What an antibody needs to grip a CPXCG protein

An isoleucine on one of the target's helices sits among the heavy-chain loops of the starting antibody, a greasy side chain with acidic neighbors. The target is a CPXCG motif-containing cysteine-rich protein from Pseudomonadota, possibly a single domain of it. Every structure and change in binding here is computed, and none has been tested in an experiment.

The target sequence: MATTIENYFQPGWRDQLHTCAACEWKGSSRAMVMELDEDATEYDCPVCENPMLVVLHPDLAQVRAAAAEGNAEAQEQLDIVASAPRPE

The starting antibody Fv: VH: EVQLVESGGGLVQPDGSLRLSCAVSGYKNILYSYDNWIRQTPGKGLEWVASVRLNGDAYYNPSVKGRITISRDGSKNTFYLQMNSLRAEDTAVYYCAKSAYIDFLNLLVVWGQGTLVTVSS VL: DIQLTQSPSSLSASVGDRVTITCRASKSLDSNGLSYLNWYQQKPGRAPKLLIYAASGRQSGVPSRFSGSGSGTHFTLTISSLQPEDFATYYCQQELSLPWTFGQGTKVEIK

Numbering runs sequentially along each chain. Binder residues carry VH or VL, and all others belong to the target.

1. If the binder carried VH arginine 53 to glutamine and VH tyrosine 101 to leucine, would it bind more strongly? No, binding is predicted to weaken. In the starting design, VH Arg53 in CDR-H2 forms a salt bridge with Glu76, and both it and VH Tyr101 in CDR-H3 rest against Ile80. The candidate has no reliable pose, but losing a charge and a ring together could loosen this grip.

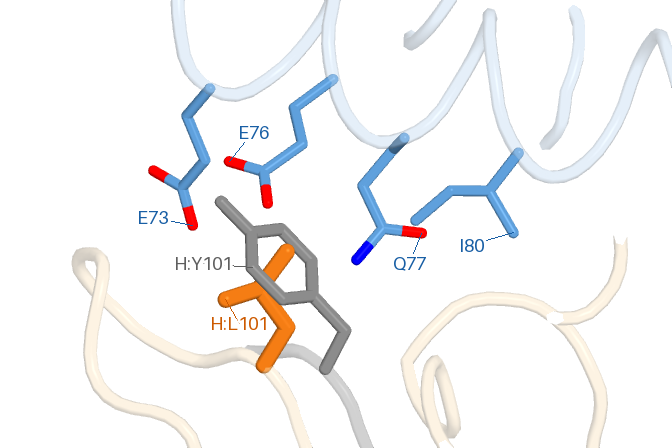
VH tyrosine 101 to leucine near Glu73, Glu76, Gln77 and Ile80, with the old side chain gray, the new one orange and target residues blue. Each close-up shows one of several predicted models, with close polar atoms joined by dashes; the discussion ignores those that don't recur across predictions.

2. With VH isoleucine 30 to serine and VH tyrosine 34 to glycine, is the binder stronger or weaker? Much weaker, the prediction says. In CDR-H1, VH Ile30 grazes Pro58, Leu60, Gln77 and Val81, while VH Tyr34 leans on Ile80. The new pose is uncertain, though both mutations strip bulk from beside a largely hydrophobic surface.

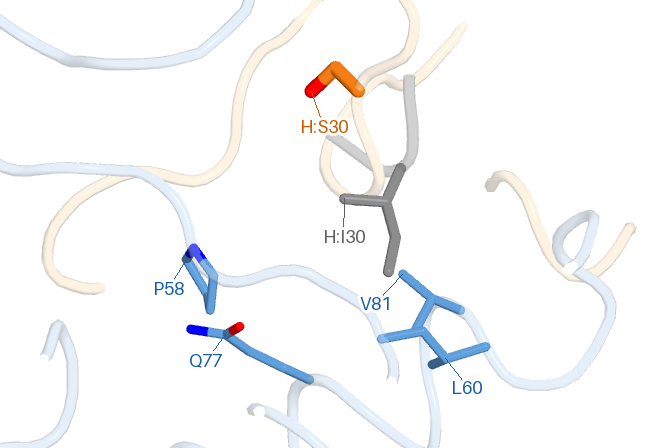
VH isoleucine 30 to serine, with Pro58, Leu60, Gln77 and Val81.

3. Can a candidate with VH arginine 53 to tyrosine and VH phenylalanine 104 to glycine out-bind the running best? No, it is predicted to fall far short. Tyrosine cannot reproduce the salt bridge to Glu76, and glycine has nothing to replace the CDR-H3 ring lying against Ala72 and Glu73. Without a dependable pose, these remain inferences.

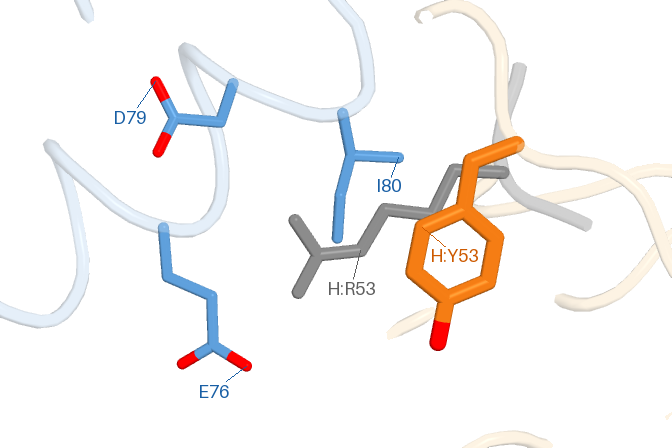
VH arginine 53 to tyrosine, with Glu76, Asp79 and Ile80.

4. Would VH serine 33 to arginine and VL glycine 57 to threonine strengthen binding? No, modeled binding weakens sharply. VH Ser33 only skims Ile80 and Val81, and VL Gly57 in CDR-L2 has no lasting contact. Arginine may crowd the helix, or CDR-L2 may need glycine's flexibility, but no clear pose emerges to decide.

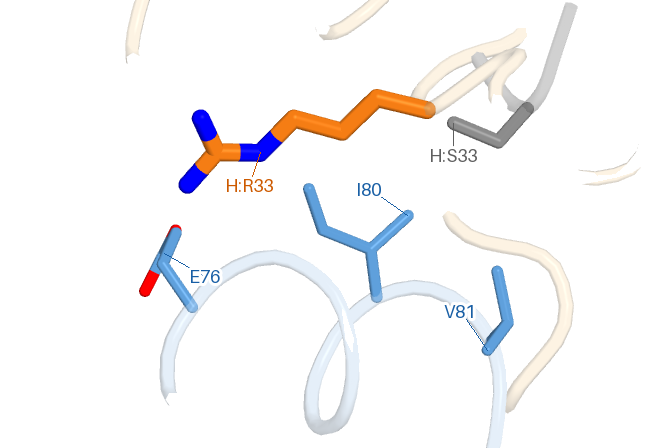
VH serine 33 to arginine, overlaid on the earlier design's pose, with Glu76, Ile80 and Val81.

5. Would you call the result of VH arginine 53 to proline and VH tyrosine 101 to leucine stronger or weaker? Weaker, by prediction. The residues lying over Glu76 and Ile80 again lose their charge and ring, and proline also constrains the backbone. The complex is too uncertain to show new contacts.

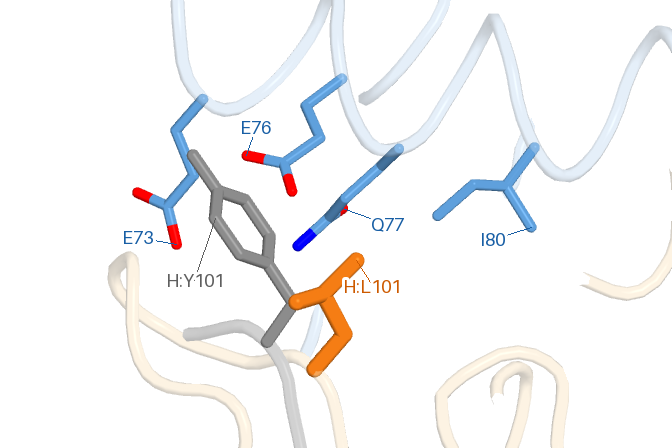
VH tyrosine 101 to leucine, with Glu73, Glu76, Gln77 and Ile80.

6. Can VH isoleucine 30 to valine with VH phenylalanine 104 to glycine beat the running best? No, its computed binding falls short. VH Val30 gains a backbone hydrogen bond to Gln77, but VH Gly104 lets go of Ala72 and Glu73. Neighboring VH Ile102 and VH Asp103 both lose Tyr8, suggesting that the ring helps seat CDR-H3.

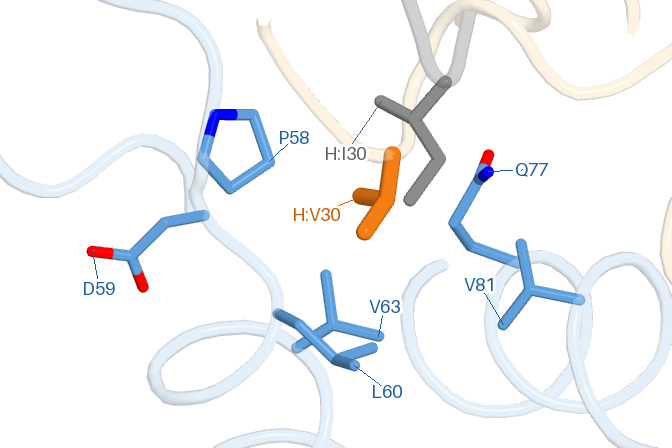
VH isoleucine 30 to valine, with Pro58, Leu60, Gln77 and Val81.

7. If the binder carried VH serine 33 to threonine and VL glycine 57 to tyrosine, would it hold more tightly? No, the predicted hold is far weaker. Neither original residue makes much contact, and the candidate cannot be placed reliably, so contacts leave this unexplained. As in candidate 4, both small residues grow, and either might lack room.

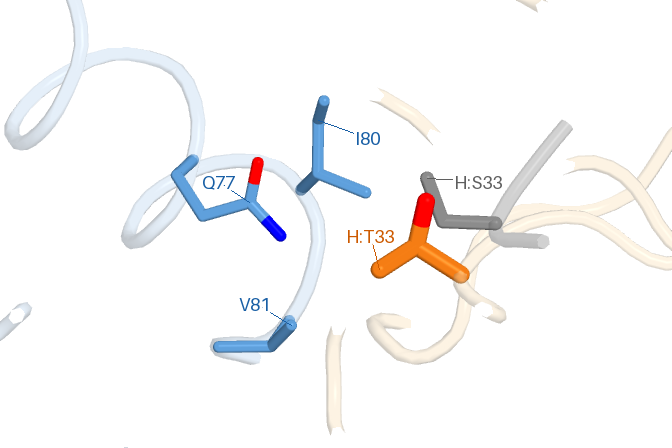
VH serine 33 to threonine, with Gln77, Ile80 and Val81.

8. Do VH serine 33 to arginine and VH tyrosine 101 to methionine make a stronger or weaker binder? A weaker one, as modeled, with no trustworthy pose. A long, charged side chain replaces the serine beside Ile80 and Val81, and a flexible one replaces the ring over Glu76 and Ile80. Either could be responsible.

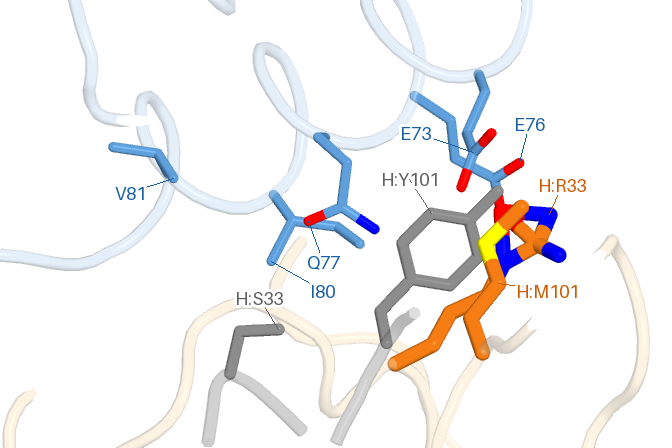
VH tyrosine 101 to methionine and VH serine 33 to arginine, with Glu73, Glu76, Gln77, Ile80 and Val81.

9. Can VH tyrosine 32 to phenylalanine with VH leucine 54 to glutamine out-bind the running best? Yes, by a wide predicted margin. VH Tyr32 has no stable contact, whereas VH Phe32 nestles among Pro58, Val63, Gln77, Ile80 and Val81, plausibly because a ring without a hydroxyl is easier to bury. VH Gln54 only brushes Val81, which the leucine pressed against. The pose shifts: VH Leu31 leaves His57, while VH Asn55 and VL Tyr53 gain hydrogen bonds to the backbones of Ala82 and Met32, respectively. Neither mutation is tested alone, and both carry forward in the new running best.

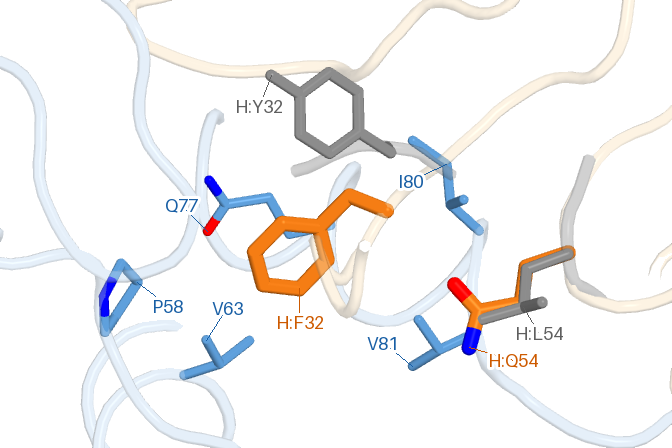
VH tyrosine 32 to phenylalanine and VH leucine 54 to glutamine, with the old binder overlaid on the new pose, near Pro58, Val63, Gln77, Ile80 and Val81.

10. Would adding VH arginine 53 to alanine and VL glycine 57 to aspartate strengthen binding? No, it is expected to weaken greatly. VH Ala53 loses the Glu76 salt bridge and hardly reaches Ile80, while VL Asp57 merely grazes Arg30. VH Gln54 settles against Val81, but VL Tyr53 and VL Arg58 lose hydrogen bonds to the backbones of Met32 and Met34, so both chains seem to suffer.

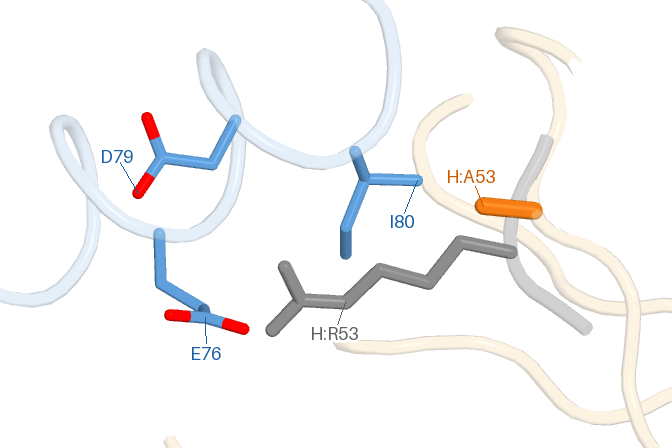
VH arginine 53 to alanine, with Glu76, Asp79 and Ile80.

11. With VH phenylalanine 104 to proline and VL arginine 58 to serine, is the binder stronger or weaker? Far weaker in the model, and its pose is unresolved. Proline lacks the amide hydrogen that VH Phe104 probably uses in its backbone bond to Glu73. Serine has neither the charge nor the reach of VL Arg58, which pairs with Glu49 and hydrogen-bonds to the Pro46 backbone.

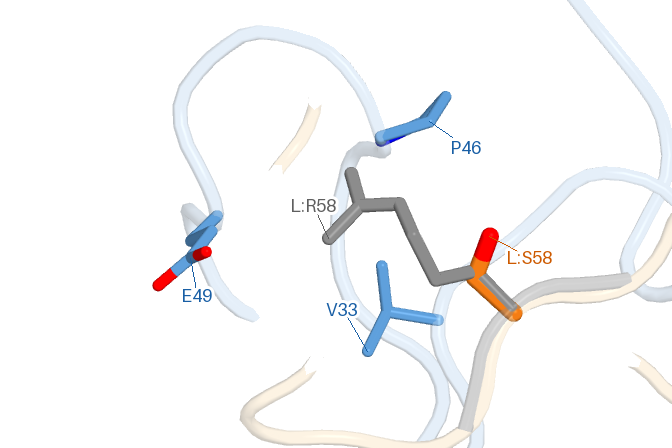
VL arginine 58 to serine, overlaid on the earlier design's pose, with Val33, Pro46 and Glu49.

12. Can VH tyrosine 101 to asparagine with VL leucine 34 to isoleucine outdo the running best? No, it is predicted to trail badly. The tyrosine spans Glu73, Glu76, Gln77 and Ile80, but the smaller asparagine keeps only Ile80. In CDR-L1, VL Ile34 loses the leucine's contact with Arg30. VH Leu31 regains His57, yet the VH Arg53 salt bridge disappears.

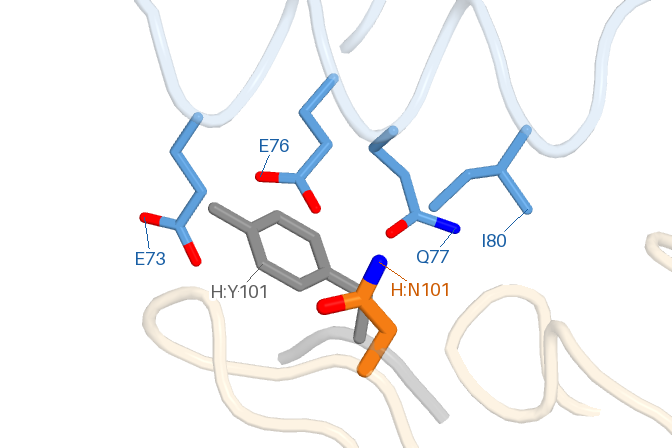
VH tyrosine 101 to asparagine, with Glu73, Glu76, Gln77 and Ile80.

13. If the binder carried VH asparagine 29 to serine and VH tyrosine 101 to phenylalanine, would binding get stronger? Yes, the predicted gain is large. VH Phe101 covers the same helix residues as the tyrosine, so the hydroxyl appears dispensable. VH Ser29 skims Glu38, as the asparagine did, and now His57 too. The pose shifts, bringing VH Tyr27 onto Asp37 and VH Ile30 onto Pro58 and Asp59, while VH Phe32 withdraws from Val63, Gln77 and Val81. The gain may come from this reseating of CDR-H1, and the pair carries forward in the new running best.

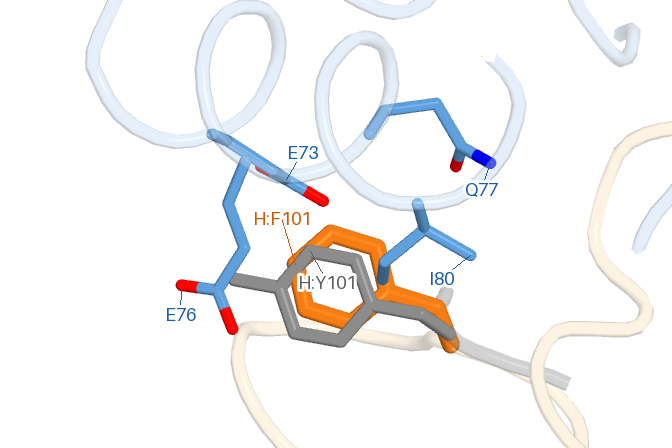
VH tyrosine 101 to phenylalanine, with Glu73, Glu76, Gln77 and Ile80.

14. Is the result of VH arginine 53 to serine and VH phenylalanine 104 to glycine stronger or weaker? Much weaker, as computed. VH Ser53 scarcely meets Ile80, and VH Gly104 keeps only a faint touch on Glu73. VH Arg53 already lacks its salt bridge in the running best, so lost packing is the likelier explanation.

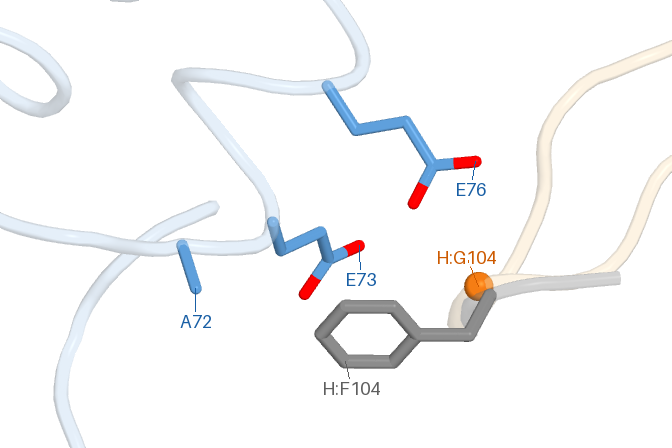
VH phenylalanine 104 to glycine, with Ala72, Glu73 and Glu76.

15. Can VH valine 109 to alanine with VL arginine 58 to isoleucine out-bind the running best? No, it falls short in the prediction. VH Ala109 grazes Leu36 just as valine does. VL Ile58 keeps Val33 and the backbone bond with Met34, but loses Pro46 and Glu49, a plausible cost of removing arginine's charged tip. CDR-H1 also trades contacts, with VH Ser29 engaging Glu38 and His57 as VH Tyr27 lets go of Asp37 and Glu38.

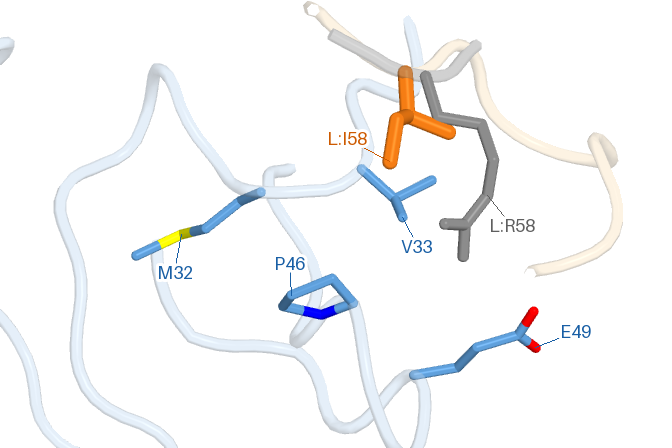
VL arginine 58 to isoleucine, with Met32, Val33, Pro46 and Glu49.

The best design overall is candidate 13, which carries VH Ser29, VH Phe32, VH Gln54 and VH Phe101. It is predicted to bind far better than the start, with a confidently modeled interface.

Its sequence: VH: EVQLVESGGGLVQPDGSLRLSCAVSGYKSILFSYDNWIRQTPGKGLEWVASVRQNGDAYYNPSVKGRITISRDGSKNTFYLQMNSLRAEDTAVYYCAKSAFIDFLNLLVVWGQGTLVTVSS VL: DIQLTQSPSSLSASVGDRVTITCRASKSLDSNGLSYLNWYQQKPGRAPKLLIYAASGRQSGVPSRFSGSGSGTHFTLTISSLQPEDFATYYCQQELSLPWTFGQGTKVEIK

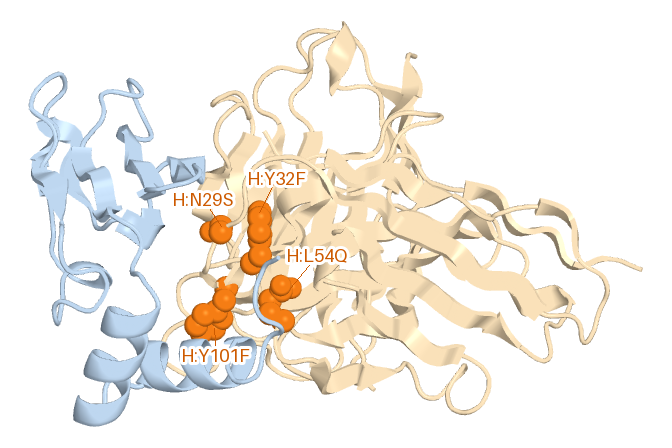
The final complex, with the target pale blue, the binder pale orange and side chains that differ from the start as orange spheres.

What does this target want? Since mutations come in pairs, preferences at single positions are inferences. The predictions favor covering the helical surface from Ala72 to Val81 with aromatic rings at VH 101 and VH 104 and a long arginine at VH 53. VH Asn55 hydrogen-bonds to the backbone there, and hydrophobic VH Ile30 lies against Pro58 and Leu60. Phenylalanine at VH 32, serine at VH 29 and glutamine at VH 54 accompany the predicted gains.

Elsewhere, the favored design matches charges, with VH Asp103 meeting Arg14 and Arg30, and VL Arg58 meeting Glu49. VL Arg58 and VL Ser60 also pair backbone to backbone with Met34. The predictions argue against removing the CDR-H3 rings, replacing either arginine, or enlarging VH Ser33 and VL Gly57.